# Nanobody replacements against an ArsR/SmtB family metalloregulator

The binder covers a largely helical surface of an ArsR/SmtB family metalloregulatory transcription factor, where a hydrophobic patch lies beside polar and charged side chains. All structures here are modeled, and every effect on binding is a prediction rather than a measurement.

Target sequence: MHLVPPDRAHQRAIDHHTVCDAIEGIGDRGQVCTWSERFALLADPGRLSLLLAVHRAGPIAVSDLALATGIRDTAVSQALRLLRASGAVHAAKDGRIVRYSLCDPEIARLLDAMPTAATAPPPA

Starting nanobody: EVQLVESGGGLVQPGRSLTLSCAASGFTFSDYLTGWYRQAPGKQRELVAAILDDVAVYADSVKGRFTISRDNAKNSIYLQMNSLRPEDTALYYCAADTGEGGLDYWGQGTQVTVSS

Backbone model:
Amino acid sequence: MHLVPPDRAHQRAIDHHTVCDAIEGIGDRGQVCTWSERFALLADPGRLSLLLAVHRAGPIAVSDLALATGIRDTAVSQALRLLRASGAVHAAKDGRIVRYSLCDPEIARLLDAMPTAATAPPPA
Amino acid sequence: EVQLVESGGGLVQPGRSLTLSCAASGFTFSDYLTGWYRQAPGKQRELVAAILDDVAVYADSVKGRFTISRDNAKNSIYLQMNSLRPEDTALYYCAADTGEGGLDYWGQGTQVTVSS
């Protein structure tokens, strides 16, 4: 089994090619960790609602997000700080107002794939 | 009165490990964005790790080496720092965003020095 790491290369496989195919499917371990972090960001209904709103309507201010989602301004601000630290959103100042936009293209693709009550644009 | 008290800093050799602790009084960590920041001399304070609702995020420079965790029973957060490098040398701060009119709470800092 040519893709099996040396520390496991002496273990017997039931189906030799399926182990190598599975390793290829897993791919890079760093990417698995990066994707796992993205899914953890999406796994909360409040954060997911904020990301959907930012994706659709960004650049958008904290108070407008709070109005749209029904989440308290302080909780919206805390979630956006986490999302900005993760690289999911970008904050931009316009005078006194800070507005947020989605800036992780992989999160954007995941959100676009979600079935919603609002219709997605039809494929071209 | 809100207080954040860091501990666990020190002088260590490269490649070694340290665990930082931060205990809070006057509020409960579990409901707030909390985390660790660091400032090296002459540099801006930067995020190291933060946690909210059991979701952790990390600076790119520490991913895979540092782990943030929270113990709600002890009202504390921790930073496990493995494979330490000289560039990790900094004053490390515990911080909490309480969401009260932009008020953030900071500890006094604990020094981590990574040197041969």
């Amino acid at each position: 089994m040519h893709l099996v790491p040396p520390d496991r290369a002496h273990q017997r496989a039931i189906d030799h090619h399926t182990v190598c195919d599975a390793i290829e499917g897993i791919g890079d371990r760093g990417q698995v960790c990066t994707w796992s972090e993205r899914f953890a960001l999406l796994a909360d209904p409040g954060r997911l609602s904020l990301l959907l709103a930012v994706h659709r309507a960004g650049p958008i201010a904290v108070s407008d997000l709070a109005l749209a989602t029904g989440i308290r301004d302080t909780a919206v601000s805390q979630a956006l700080r986490l999302l900005r630290a993760s690289g999911a959103v970008h904050a931009a100042k316009d005078g006194r107002i800070v507005r947020y936009s989605l800036c992780d293209p992989e999160i954007a693709r995941l959100l676009d794939a979600m079935p919603t009550a609002a219709t997605a644009p039809p494929p071209a | 009165e809100v207080q954040l008290v860091e501990s666990g800093g020190g002088l260590v050799q490269p490649g070694r490990s340290l665990t930082l602790s931060c205990a809070a009084s006057g509020f409960t960590f579990s409901d707030y964005l909390t985390g660790w920041y660091r400032q090296a001399p002459g540099k801006q304070r930067e995020l190291v790790a933060a946690i909210l609702d059991d979701v952790a995020v990390y600076a790119d420079s520490v991913k895979g080496r540092f782990t943030i965790s929270r113990d709600n029973a002890k009202n504390s957060i921790y930073l496990q720092m493995n494979s330490l490098r000289p560039e990790d040398t900094a004053l490390y701060y515990c911080a909490a965003d309480t969401g009260e009119g932009g008020l953030d709470y900071w500890g006094q800092g604990t020094q981590v020095t990574v040197s041969s």

Numbering is sequential along each chain, not by an antibody scheme. Initially, binder Leu33 in CDR1 and Leu52, Val55 and Val57 in CDR2 surround target Leu82. In CDR3, binder Asp97 and Asp104 form salt bridges with target Arg81. Each variant is made from, and compared with, the best design so far, called the incumbent.

## Variant 1

Replacing Asp53 with Gln, Val55 with Trp and Asp104 with Trp weakens predicted affinity. In the incumbent, binder Asp53 lies near the like-charged target Asp44, and binder Val55 rests against target Ala40, Arg47 and Leu82. The variant has no reliable pose. Any relief of repulsion may be outweighed by the bulky tryptophans or the loss of the Asp104 salt bridge.

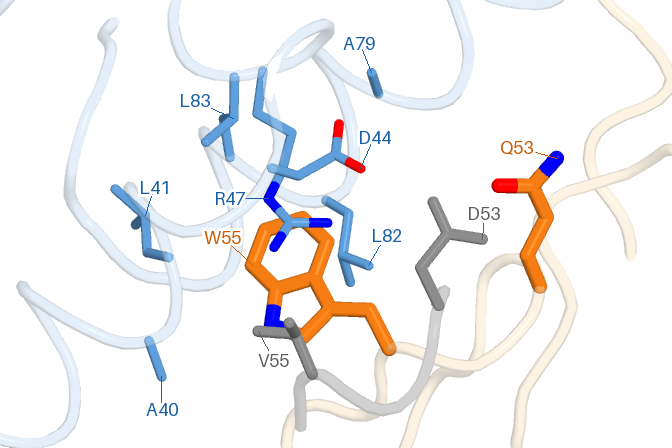
Val55 to Trp and Asp53 to Gln near target Asp44, Arg47 and Leu82, with old side chains gray, new ones orange and target residues blue. These views use one predicted model apiece and draw its polar contacts as dashes; the text counts only contacts that most of the models share.

## Variant 2

If Leu52 to Ile and Asp97 to Glu are made, predicted binding drops sharply. Binder Leu52 originally contacts target Leu82, while binder Asp97 engages target Gln78 and Arg81. Both replacements preserve chemical character, yet the model cannot place the variant confidently, suggesting that branching or length matters at one site or both.

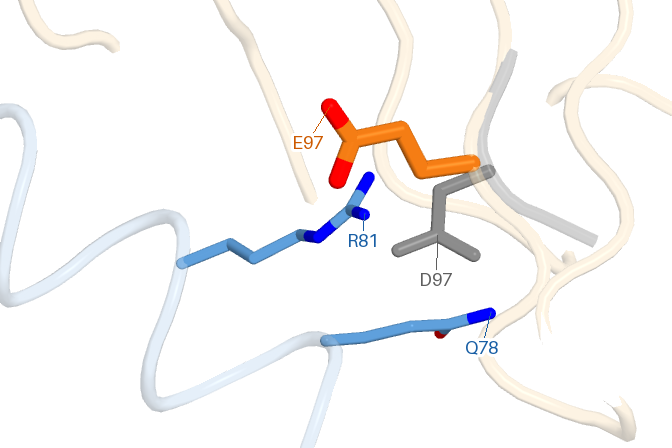
Asp97 to Glu beside target Gln78 and Arg81, with the variant laid onto the incumbent's pose.

## Variant 3

Tyr32 to Asn, Tyr58 to Phe and Gly99 to Tyr are expected to leave binding about as it is. Before and after, binder positions 32 and 58 only graze target Gln78 and Glu37, respectively. In CDR3, Tyr99 adds a hydrogen bond to target Arg72 and packs against it, Thr74, Ala75 and Gln78. These extra contacts bring no evident benefit, and the replacements are not kept.

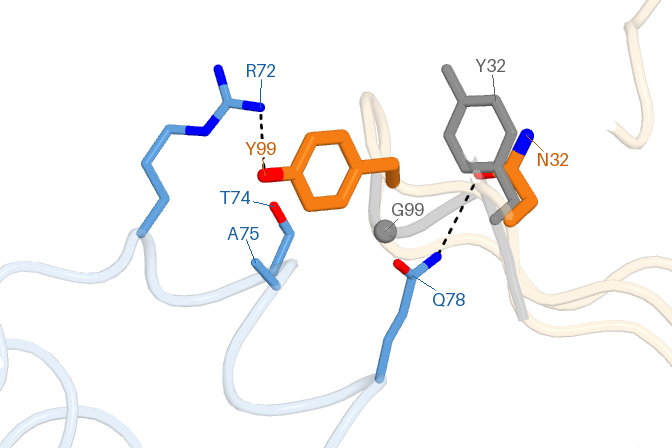
Gly99 to Tyr and Tyr32 to Asn with target Arg72, Thr74, Ala75 and Gln78.

## Variant 4

With Asp97 to Gln and Asp104 to Tyr in place, modeled binding is weaker than for the incumbent. The replacements remove the CDR3 carboxylates that pair with target Arg81. Lost charge complementarity is a plausible cause, although the new pose is too uncertain to confirm it.

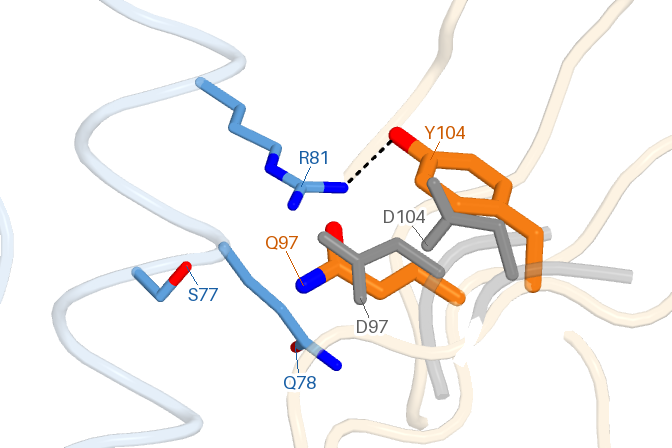
Asp97 to Gln and Asp104 to Tyr near target Ser77, Gln78 and Arg81.

## Variant 5

Ala50 to Lys with Asp104 to Tyr greatly weakens predicted affinity. Binder Ala50, in CDR2, has no steady target contact, and the variant yields no dependable pose. A long, charged lysine may disturb the neighboring hydrophobic residues, but its effect cannot be separated from that of Tyr104.

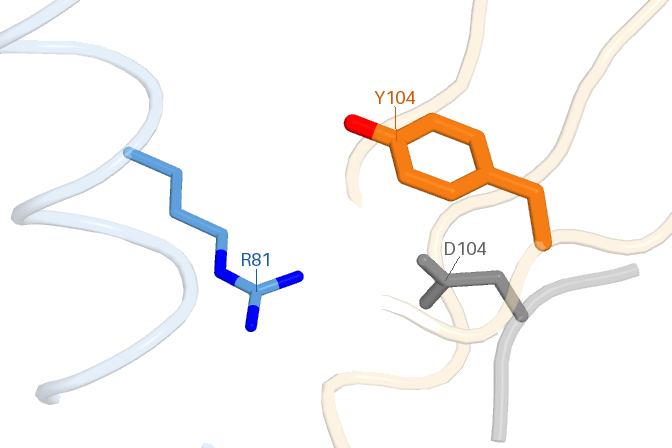
Asp104 to Tyr beside target Arg81.

## Variant 6

If Val57 to Tyr is made alone, predicted binding falls steeply. Binder Val57 sits against target Leu82 and Ser86, whereas the tyrosine variant cannot be placed reliably. This site probably fits a compact hydrophobic side chain and lacks room for an aromatic ring.

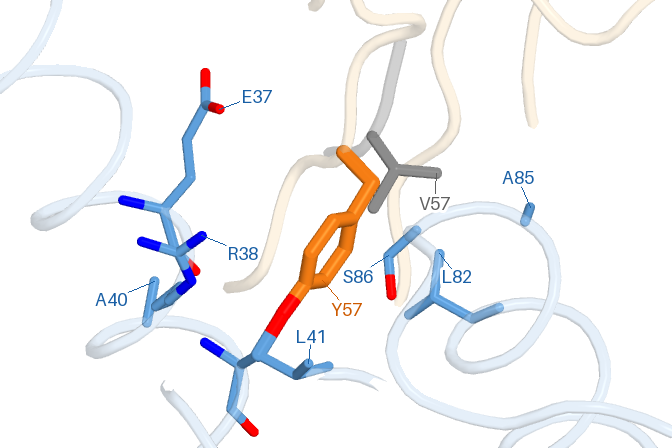
Val57 to Tyr among target Leu41, Leu82, Ala85 and Ser86.

## Variant 7

Leu52 to Tyr and Val57 to Met are expected to weaken binding substantially. Both original CDR2 residues contact target Leu82, and no trustworthy pose emerges after their replacement. The larger side chains may overfill the patch, even though methionine remains hydrophobic.

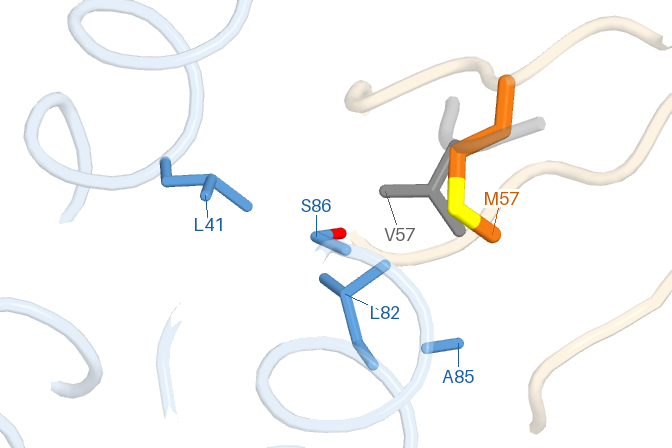
Val57 to Met with target Leu41, Leu82, Ala85 and Ser86.

## Variant 8

With Gly101 to Asp in place, computed binding is about the same as for the incumbent. Neither residue makes a steady target contact from this CDR3 position, so the added charge apparently finds no partner. Gly101 stays.

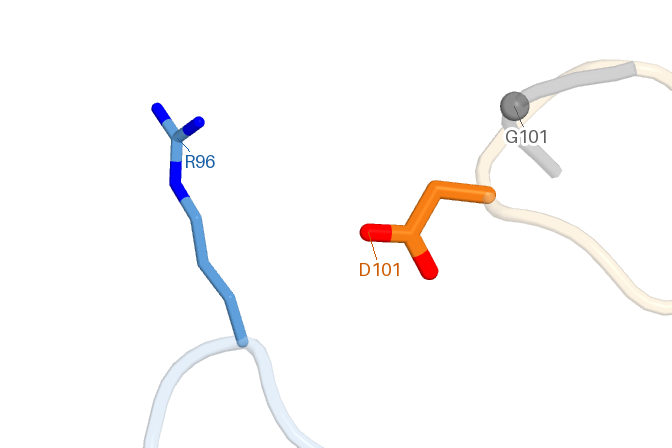
Gly101 to Asp and target Arg96, with the old binder laid onto the new pose.

## Variant 9

Leu52 to Asn with Asp104 to Trp markedly lowers predicted affinity. A polar amide replaces a hydrophobic contact with target Leu82, and an indole replaces a charge partner of target Arg81. Either could contribute, and the variant's contacts remain unresolved.

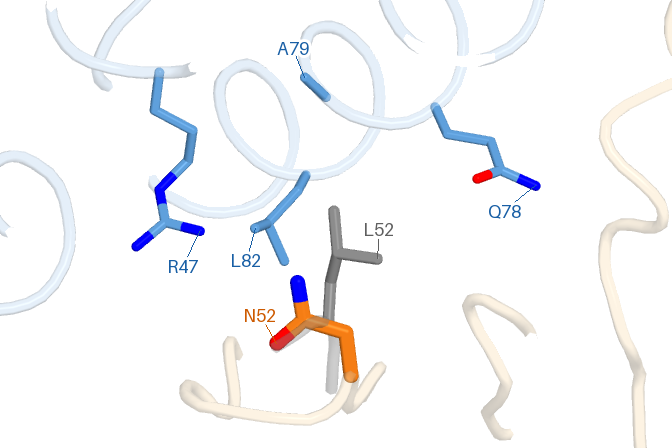
Leu52 to Asn near target Arg47, Gln78, Ala79 and Leu82.

## Variant 10

If Leu33 to Tyr is made, predicted binding goes up, and this variant becomes the incumbent. Binder Tyr33 retains the leucine's contacts with target Arg81 and Leu82. Binder Tyr32 and Leu52 now meet target Gln78, and binder Leu103 meets target Arg81.

The broader ring may seat the loops better against the helix. The gain comes despite binder Val55 losing contact with target Arg47 and binder Asp104 losing its salt bridge, so that bridge appears dispensable here.

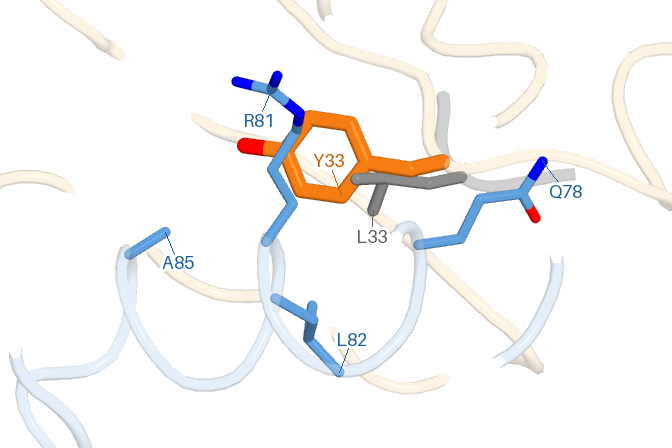
Leu33 to Tyr with target Gln78, Arg81, Leu82 and Ala85.

## Variant 11

Asp97 to Gly, Thr98 to Ile and Leu103 to Asp are expected to leave binding essentially unchanged, and are not kept. Target Arg81 loses its salt bridge to binder position 97 and most contact with position 103, but pairs again with binder Asp104. Target Gln78 keeps a backbone hydrogen bond with binder position 97, loses that with 98 and gains one with Tyr33. The exchanges seem to cancel.

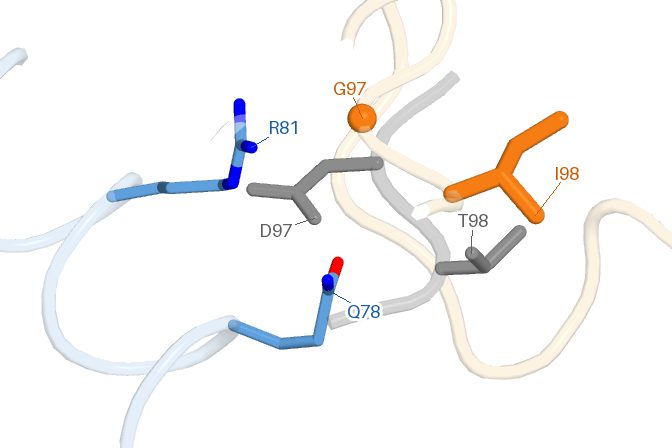
Asp97 to Gly and Thr98 to Ile beside target Gln78 and Arg81.

## Variant 12

With Asp97 to Trp, Gly99 to Asn and Leu103 to Tyr in place, predicted binding is far weaker than for the incumbent. Binder Asp97 and Leu103 previously lie against target Arg81, while binder Gly99 skims target Thr74, Ser77 and Gln78. Enlarging all three may crowd CDR3, though no convincing pose is available to show this.

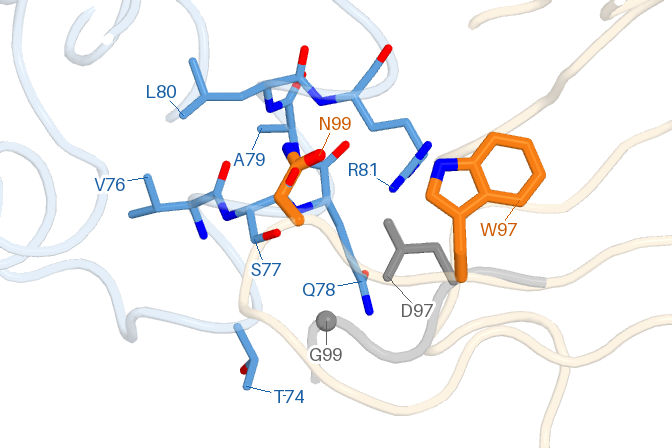
Gly99 to Asn and Asp97 to Trp near target Thr74, Gln78 and Arg81, with the variant laid onto the incumbent's pose.

## Variant 13

Leu103 to Asp with Asp104 to Leu improves predicted affinity, and both are carried forward. Binder Leu104 takes over the packing against target Arg81, leaving binder Asp103 without a steady contact. Backbone hydrogen bonds appear between binder Gly102 and target Arg81, and between binder Tyr33 and target Gln78, while binder Thr98 loses its bond to Gln78. The swap may help by repositioning the loop.

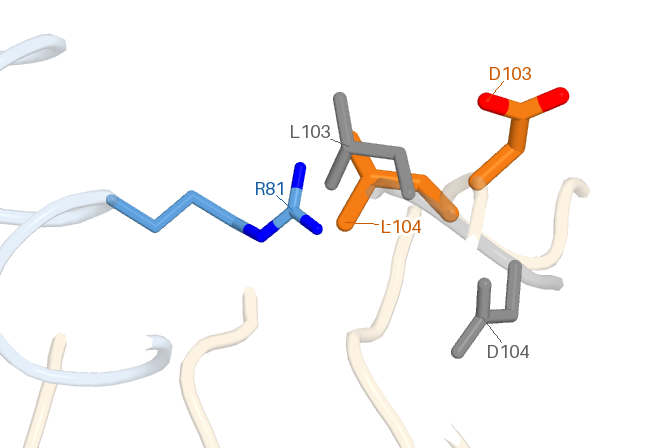
Leu103 to Asp and Asp104 to Leu beside target Arg81, with the old binder laid onto the new pose.

## Variant 14

If Thr34 to Met, Asp97 to Gly and Gly102 to Asp are made, predicted binding rises, giving a new incumbent. Binder Asp102 forms salt bridges with target Arg84 and Lys93. Target Arg81 loses its bridge to binder Asp97 and its packing with binder Leu104, but now has backbone hydrogen bonds with binder Gly97, Gly99, Gly101, Asp102 and Asp103.

Glycine may let CDR3 close around the arginine. Binder position 34, in CDR1, makes no steady contact before or after, but no single replacement can be credited.

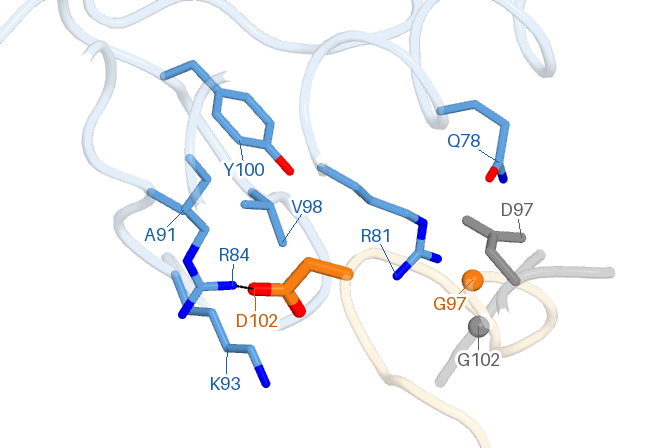
Asp97 to Gly and Gly102 to Asp with target Gln78, Arg81, Arg84 and Lys93.

## Variant 15

Tyr32 to Arg, Tyr33 to Asn and Leu104 to Tyr are expected to weaken binding severely. Binder Arg32 only brushes target Gln78, against which the tyrosine packs, and binder Asn33 lacks the ring's contacts with target Leu82 and Ala85. Binder Tyr104 adds little contact. Binder Gly97 and Gly99 lose backbone hydrogen bonds as Thr98 gains others. Reduced CDR1 packing and a shifted CDR3 are plausible causes.

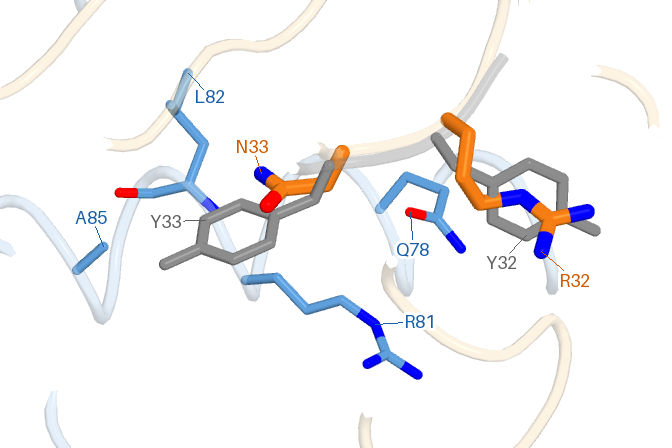
Tyr33 to Asn and Tyr32 to Arg near target Gln78, Arg81, Leu82 and Ala85.

## Variant 16

With Asp31 to Ser and Leu104 to Trp in place, modeled binding is much weaker than for the incumbent. Binder position 31, in CDR1, remains in marginal contact with target Gln78. Binder Trp104 lies against target Arg81, but binder Gly97 and Asp102 lose their backbone hydrogen bonds to that arginine, and Asp102 loses its bridge to target Arg84. The indole may gain contact at the expense of this polar network.

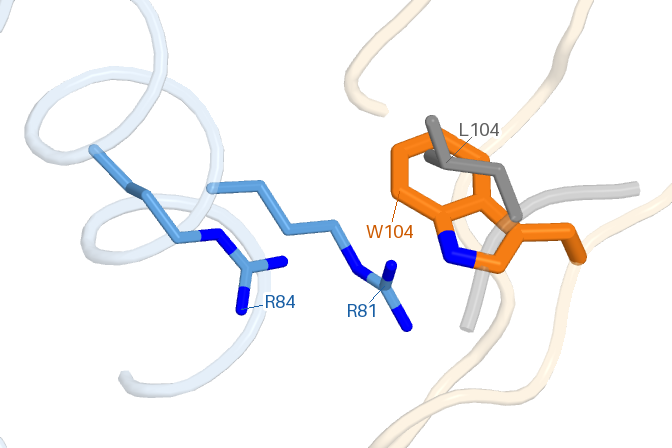
Leu104 to Trp beside target Arg81 and Arg84.

## The resulting design

Variant 14 is the best overall, with a confidently modeled interface and predicted binding far stronger than at the start. It carries Leu33 to Tyr, Thr34 to Met, Asp97 to Gly, Gly102 to Asp, Leu103 to Asp and Asp104 to Leu.

Final sequence: EVQLVESGGGLVQPGRSLTLSCAASGFTFSDYYMGWYRQAPGKQRELVAAILDDVAVYADSVKGRFTISRDNAKNSIYLQMNSLRPEDTALYYCAAGTGEGDDLYWGQGTQVTVSS

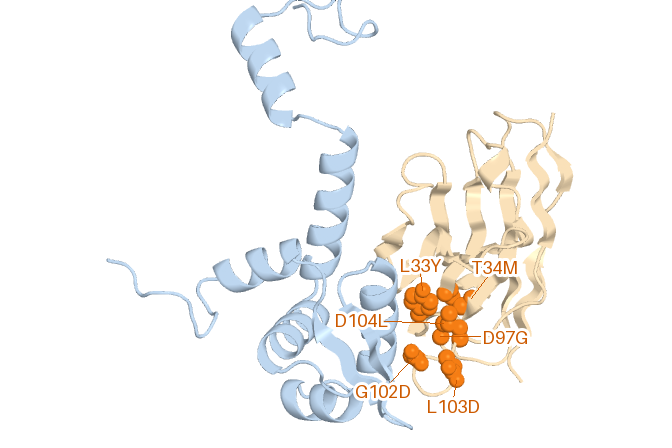
The final complex, with the target pale blue, the binder pale orange and side chains that differ from the start as orange spheres.

## What the target wants from a binder

The predictions favor a close hydrophobic fit around target Leu82 and Ala85, supplied by tyrosine at binder position 33 and the aliphatic Leu47, Leu52, Val55 and Val57. Tyr33 is the only improvement isolated by a single replacement. Binder Tyr32 covers target Gln78, and binder Lys63 pairs with target Glu37.

In CDR3, the models favor a glycine-rich loop whose backbone engages target Arg81. Acidic residues suit positions that reach a partner: binder Asp102 meets target Arg84 and Lys93, and binder Asp103 also meets Lys93.

The predictions argue against tyrosine at binder position 57. On the less direct evidence of combined replacements, they also disfavor replacing binder Leu52, a small polar residue at 33, side chains larger than aspartate at 97, and aromatic rings at 104.